How does a small protein hold on to a site where short hydrophobic side chains lie among charged and polar ones? It has to cover the nonpolar surface without crowding it, while leaving the polar groups either a partner or access to water. That is the problem posed by a mostly helical site on a HEPN domain-containing protein from Sphingomonadaceae, paired here with a 63-residue minibinder.

Target sequence: MREQSRNDEDLGVRYLQMALQHGRAARVLLDGNQIEAPFWHCVGHALELSLKALLERQGYDEMDLMHLVNHHLHRAEQYYRARSPDSKLISDEASQLVRELSCYHARLDFRYPCLFPVVSLPEPAGAERVLDVHLTTLADHFGGLTRDRS

Starting binder: SLTSEQLDELLPLVLEMAQDKAEAEGTEESKGTAAFMEAVYRNRDKMSDEAIKGVAFKYLLSN

Predicted starting complex, target first:
């Protein structure tokens, strides 16, 4: 059977491009003081997509990412570090953001249990700044992804 | 509250997201969503800011 792949060439780049789009949306929402569910969904989804980009680079295919990671931020980072324990691509600040959001991230439906009260979500401007630095680091690592002016 | 200028920035981002998802997944649903978002973008001058915000937020929360 002839393969019908639509976007086989670089799934990791596509994940990171989508992450960057969510990061830009998060910034617009922050600037408009819309720091409720849509903002946090953008931040969490941008992190998720960025982690999937990193995992794809380690050889996880699309089925692996769908079945092993799904929407679990902390699990995605654990898988990444298992194969790259000394990587600096996920900063300590980004790793902390992953942990802080992991209980809440599931497209804000909260079906994943939070095993304890997270006293509060992190401060929104700080979270967006950490996300932006993280995405920029990955974009540079992936070869300086094309800007959105095209 | 989002200004009209901020909605002018947000809606193209949401359209781009939907188009990229349609290219990545290729499903009828993702392609339909991209076509819908394109229609909203092209007709946004005929929509209130609240309607535009509602469409954008619904997409973000659903995807």
């Amino acid at each position: 059977m002839r393969e019908q792949s639509r976007n086989d060439e670089d799934l990791g780049v596509r994940y990171l491009q989508m992450a960057l789009q969510h990061g830009r949306a998060a910034r617009v929402l922050l600037d408009g003081n819309q720091i409720e569910a849509p903002f946090w969904h953008c931040v969490g989804h941008a992190l998720e997509l960025s982690l999937k980009a990193l995992l794809e680079r380690q050889g996880y295919d699309e089925m692996d990412l769908m079945h092993l990671v799904n929407h679990h931020l902390h699990r995605a980072e654990q898988y990444y570090r298992a194969r790259s324990p000394d990587s600096k691509l996920i900063s300590d600040e980004a790793s902390q953001l992953v942990r802080e959001l992991s209980c809440y991230h599931a497209r804000l439906d909260f079906r994943y249990p939070c095993l304890f009260p997270v006293v509060s979500l992190p401060e929104p401007a700080g979270a967006e700044r950490v996300l932006d630095v993280h995405l920029t680091t990955l974009a540079d690592h992936f070869g300086g992804l094309t800007r959105d002016r095209s | 509250s989002l200004t009209s200028e901020q909605l002018d920035e947000l809606l193209p981002l949401v359209l781009e997201m939907a188009q990229d998802k349609a290219e990545a997944e290729g499903t009828e649903e993702s392609k339909g969503t991209a076509a819908f978002m394109e229609a909203v973008y092209r007709n946004r001058d005929k929509m209130s800011d609240e309607a535009i915000k509602g469409v954008a937020f619904k997409y973000l929360l659903s995807n």

All structures and effects on binding are computed, not measured, and reflect how a structure prediction model judges the interface. Each mutant makes one substitution in the baseline, meaning the best binder so far.

## Mutant 1: Leu61

Leu61, in the binder's third helix, rests against target Ala37 and Pro38. What happens on changing leucine 61 to phenylalanine?

Predicted binding is reduced, and leucine stays. The mutant cannot be placed on the target with confidence, so its contacts are unknown. A rigid aromatic ring may fit this spot less well than a smaller, branched side chain.

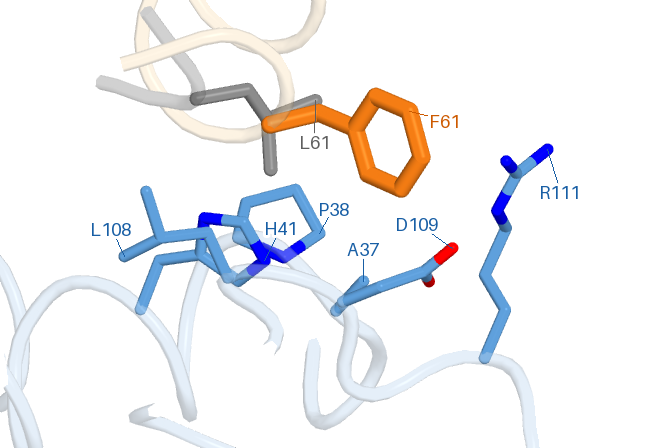
Leucine 61 to phenylalanine, with the old side chain gray, the new one orange and target residues, including Ala37, Pro38 and His41, blue. Dashes in these pictures mark polar contacts in a single prediction; the text follows the consensus of the predictions, so the two can differ.

## Mutant 2: Leu13

In the binder's first helix, Leu13 lies against target Arg24 and Ala25. Does changing leucine 13 to isoleucine matter?

It does: predicted binding is improved, and Ile13 enters the baseline. It touches the same target residues, so the contacts alone do not explain the gain. Branching closer to the backbone may give a snugger fit.

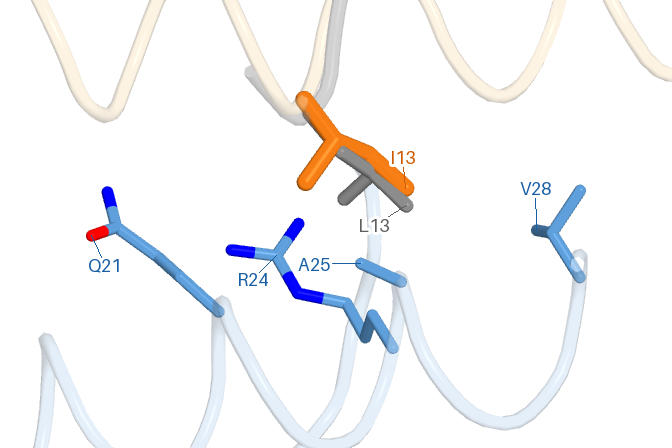
Leucine 13 to isoleucine, beside target Gln21, Arg24, Ala25 and Val28.

## Mutant 3: Glu9

Glu9, also in the binder's first helix, leans on target Val28. What follows from changing glutamate 9 to tyrosine?

The substitution reduces predicted binding and is dropped. Tyr9 only grazes Val28. Glutamate's flexible methylene groups may reach the valine more easily than a stiff ring can.

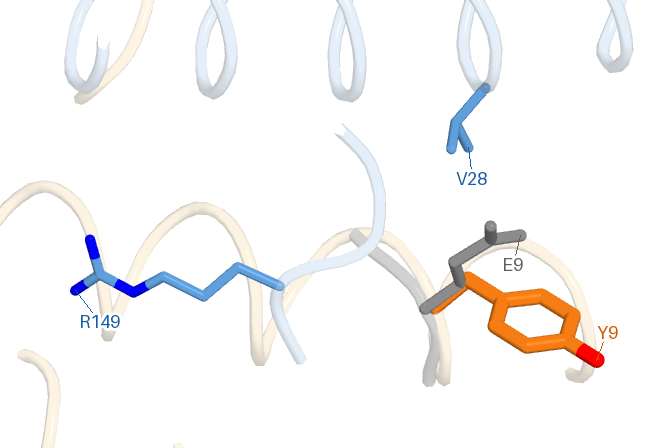
Glutamate 9 to tyrosine, with target Val28 and Arg149.

## Mutant 4: Phe57

From the binder's third helix, Phe57 meets target Leu29, Gln34 and Pro38. Changing phenylalanine 57 to tyrosine adds a hydroxyl group, but with what effect?

Predicted binding is essentially unchanged, so the baseline stands. Tyr57 still meets Leu29 and Pro38 but no longer Gln34, suggesting that the ring's contact with that glutamine contributes little.

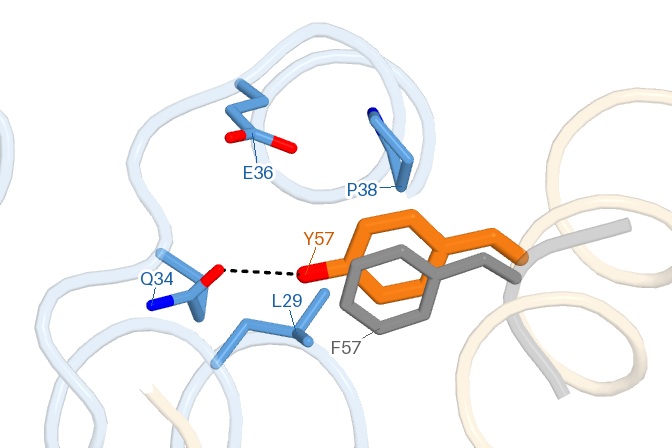
Phenylalanine 57 to tyrosine, near target Leu29, Gln34, Glu36 and Pro38.

## Mutant 5: Ile13

Binder Ile13 covers Arg24 and Ala25 on a target helix. How does the design respond to changing isoleucine 13 to phenylalanine?

Predicted binding is sharply reduced, and isoleucine is kept. No reliable bound arrangement emerges. Since leucine and isoleucine both fit here, the ring is plausibly too bulky for the gap between the helices.

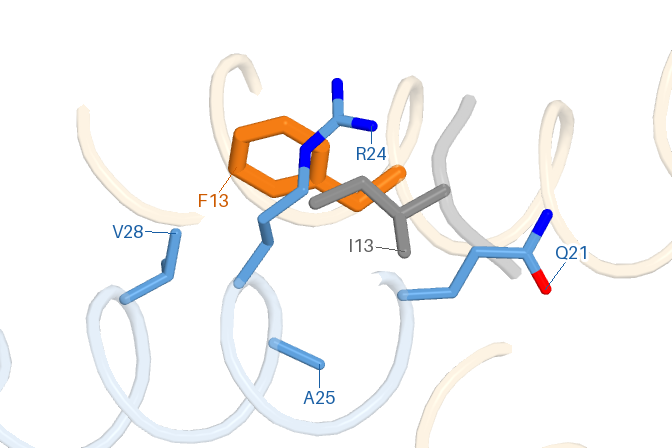
Isoleucine 13 to phenylalanine, with target Gln21, Arg24, Ala25 and Val28.

## Mutant 6: Leu10

Leu10 reaches from the binder's first helix to target Ala25. What comes of changing leucine 10 to glycine?

This greatly reduces predicted binding and is not carried forward. The binder's position becomes uncertain. Glycine has no side chain to cover the alanine and tends to loosen helices, and either could account for the loss.

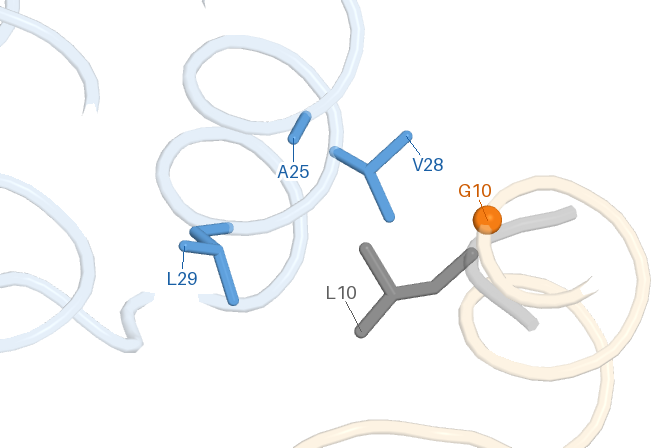
Leucine 10 to glycine, laid onto the earlier design's pose, with target Ala25, Val28 and Leu29.

## Mutant 7: Phe57

The ring of binder Phe57 still sits against target Leu29, Gln34 and Pro38. What does changing phenylalanine 57 to aspartate do?

It improves predicted binding, and Asp57 joins Ile13 in the baseline. The aspartate touches Pro38 and lies near target Glu36, a like charge. Elsewhere, binder Leu10, Lys53 and Leu60 gain packing against target Val28, Gln34 and Pro38, respectively, while binder Gln6 loses a hydrogen bond to the backbone of target Asp31. The local contacts do not explain the gain, since like charges repel. Removing the ring may let the binder settle differently.

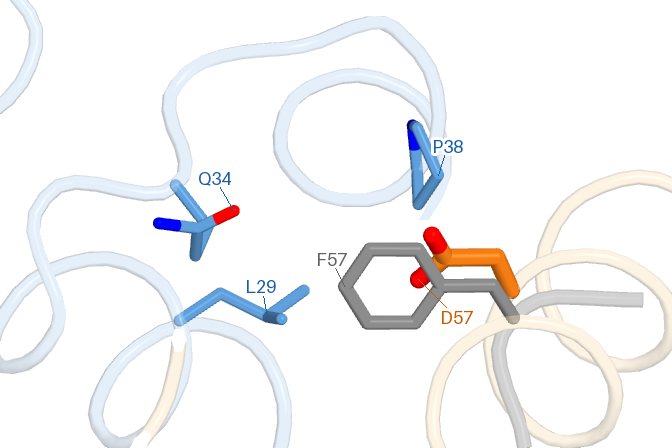
Phenylalanine 57 to aspartate, beside target Leu29, Gln34 and Pro38.

## Mutant 8: Leu10

Binder Leu10 now contacts both Ala25 and Val28 of the target. How does changing leucine 10 to phenylalanine turn out?

Predicted binding is reduced, leaving leucine in place. Phe10 keeps those partners and also reaches target Leu29, but binder Leu60 loses touch with target Pro38. The larger side chain may buy its extra contact by disturbing the fit elsewhere.

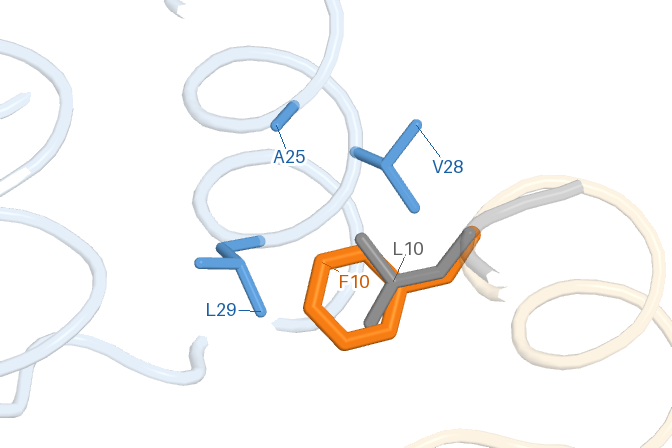
Leucine 10 to phenylalanine, with target Ala25, Val28 and Leu29.

## Mutant 9: Lys53

Lys53, in the binder's third helix, lies along Gln34 in a target loop. What is the effect of changing lysine 53 to asparagine?

Predicted binding is strongly reduced, so lysine remains. The modelled complex is too uncertain to show new contacts. Asparagine may simply be too short to reach Gln34 as lysine's long hydrocarbon stem does.

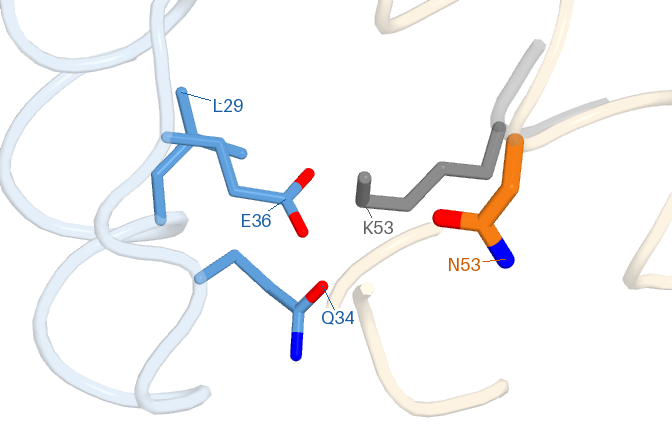
Lysine 53 to asparagine, laid onto the earlier design's pose, with target Leu29, Gln34 and Glu36.

## Mutant 10: Leu61

In the current baseline, binder Leu61 nestles among target Ala37, Pro38 and His41. Where does changing leucine 61 to tyrosine lead?

It leads to much reduced predicted binding, and the mutant is set aside. Tyr61 retains only Ala37 as a partner. As with phenylalanine, a flat ring seems a poor match for the space that leucine fills.

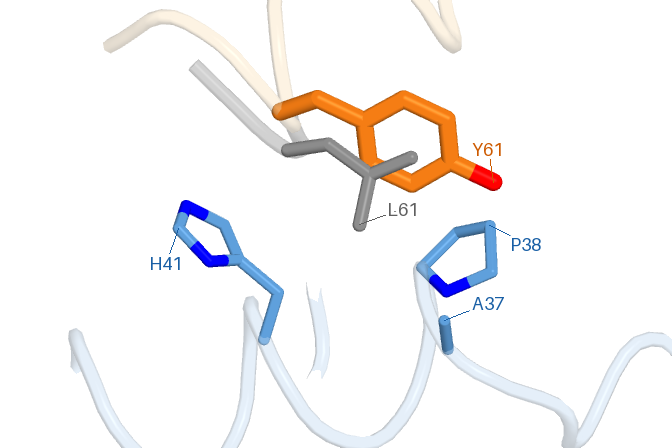
Leucine 61 to tyrosine, near target Ala37, Pro38 and His41.

## Mutant 11: Leu2

Leu2, in the binder's N-terminal loop, touches target Gly32 and Gln34. Does changing leucine 2 to glutamine make a difference?

Yes, predicted binding is greatly reduced, and leucine is retained. Gln2 finds no lasting partner on the target. Farther off, binder Glu16 stops packing against target Gln21, and binder Asn63 gains a backbone hydrogen bond with target His22. Leucine probably pins down this end of the binder, whereas a polar amide is readily drawn into water.

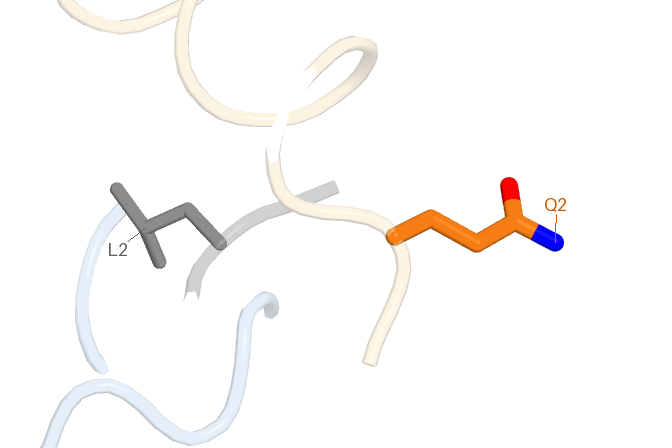
Leucine 2 to glutamine, with the old binder laid onto the new pose and no target residue near enough to draw.

## Mutant 12: Leu10

Binder Leu10 spans target Ala25 and Val28. What results from changing leucine 10 to valine?

Predicted binding is severely reduced, and the baseline holds. There is no dependable placement of this mutant to inspect. Valine is shorter than leucine and less suited to helices. Together with glycine and phenylalanine, it suggests that this position needs leucine's reach and tolerates too little side chain even less than too much.

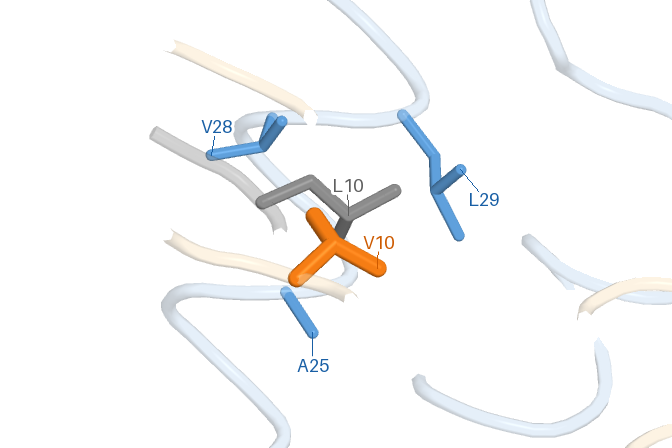
Leucine 10 to valine, beside target Ala25, Val28 and Leu29.

## Mutant 13: Glu16

Glu16, in the binder's first helix, forms a salt bridge with target Arg24 and both lies against and hydrogen-bonds to target Gln21. How does changing glutamate 16 to histidine fare?

With histidine, predicted binding is reduced, so glutamate stays. His16 merely brushes Gln21, and the hydrogen bond and salt bridge are gone. The likely cost is the loss of a carboxylate that suits both the arginine's charge and the glutamine's amide.

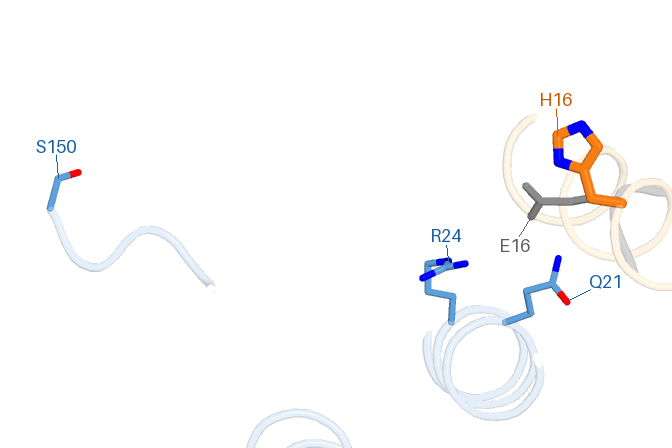
Glutamate 16 to histidine, with target Gln21, Arg24 and Ser150.

## Mutant 14: Leu61

Target Ala37, Pro38 and His41 remain the partners of binder Leu61. What about changing leucine 61 to tryptophan?

Predicted binding is reduced by a wide margin, and the substitution is discarded. Trp61 touches the same residues, though binder Glu16 loses its packing against target Gln21. These contacts hardly explain so large a drop, but every aromatic tried here does worse than leucine, which points to size or shape.

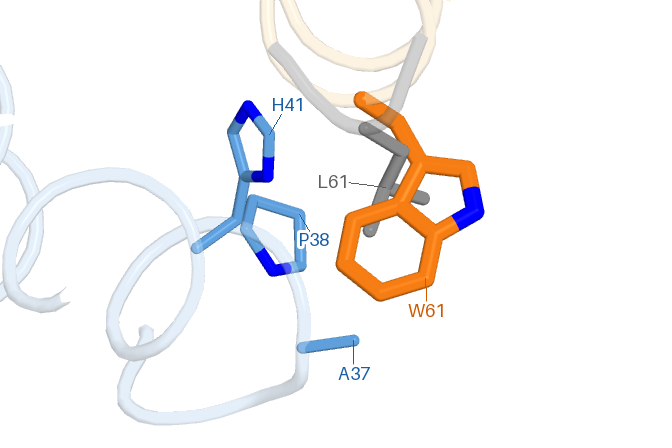
Leucine 61 to tryptophan, beside target Ala37, Pro38 and His41.

## Mutant 15: Asn63

At the binder's C-terminus, Asn63 makes only glancing contact with target His22 and His45. What happens on changing asparagine 63 to glutamine?

Predicted binding is improved, and Gln63 becomes part of the baseline. It rests against His22 and makes a backbone hydrogen bond with His45. Binder Leu60 meanwhile trades target Pro38 for target Ala25. The extra methylene group probably gives the terminal residue enough reach to settle against the histidines.

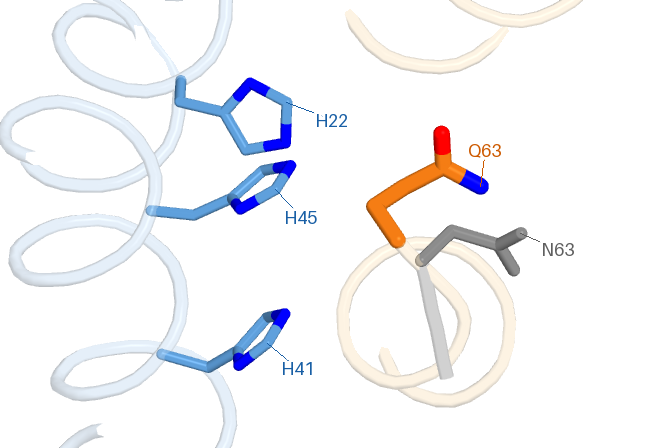
Asparagine 63 to glutamine, with target His22, His41 and His45.

## Mutant 16: Ile13

Ile13 faces target Arg24 and Ala25 from within the binder's first helix. What follows from changing isoleucine 13 to proline?

The change reduces predicted binding drastically and is not kept. It yields no trustworthy model of the complex. Proline lacks the backbone amide hydrogen that a helix uses for hydrogen bonding, so it likely distorts the segment that carries much of the interface.

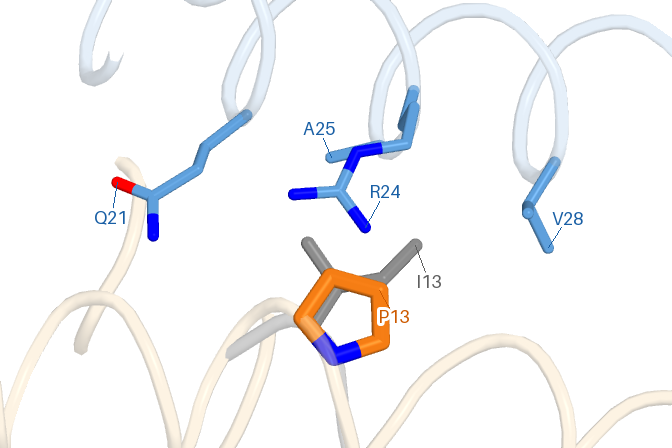
Isoleucine 13 to proline, near target Gln21, Arg24, Ala25 and Val28.

## What the target wants

The best design combines leucine 13 to isoleucine, phenylalanine 57 to aspartate and asparagine 63 to glutamine. Its predicted binding is greatly improved over the start, and its interface is modelled with confidence.

Final binder: SLTSEQLDELLPIVLEMAQDKAEAEGTEESKGTAAFMEAVYRNRDKMSDEAIKGVADKYLLSQ

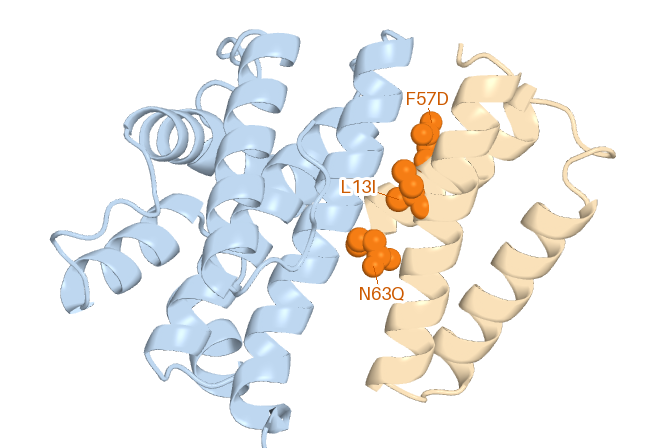
The final complex, with the target pale blue, the binder pale orange and side chains that differ from the start as orange spheres.

The predictions favor medium-sized aliphatic side chains at the heart of the interface: binder Leu10 and Ile13 over the target patch of Arg24, Ala25 and Val28, and binder Leu61 against target Ala37, Pro38 and His41. Binder Met17 (on target Gln21 and His22) and Leu60 (on target Ala25 and Cys42) add packing, though neither is varied here.

Around this core, they favor binder Leu2 and the long Lys53 beside target Gln34, binder Glu9 on target Val28, and binder Gln63 at target His22 and His45. The carboxylate of binder Glu16 pairs with target Arg24 and Gln21, and the untested binder Asp20 also hydrogen-bonds to that glutamine. At binder position 57, the small aspartate is preferred to either ring tried, despite the nearby negative charge.

In the binder, the predictions argue against aromatic rings at positions 9, 10, 13 and 61, glycine or valine at 10, proline at 13, a polar amide at 2, a shorter side chain at 53 and loss of the acid at 16.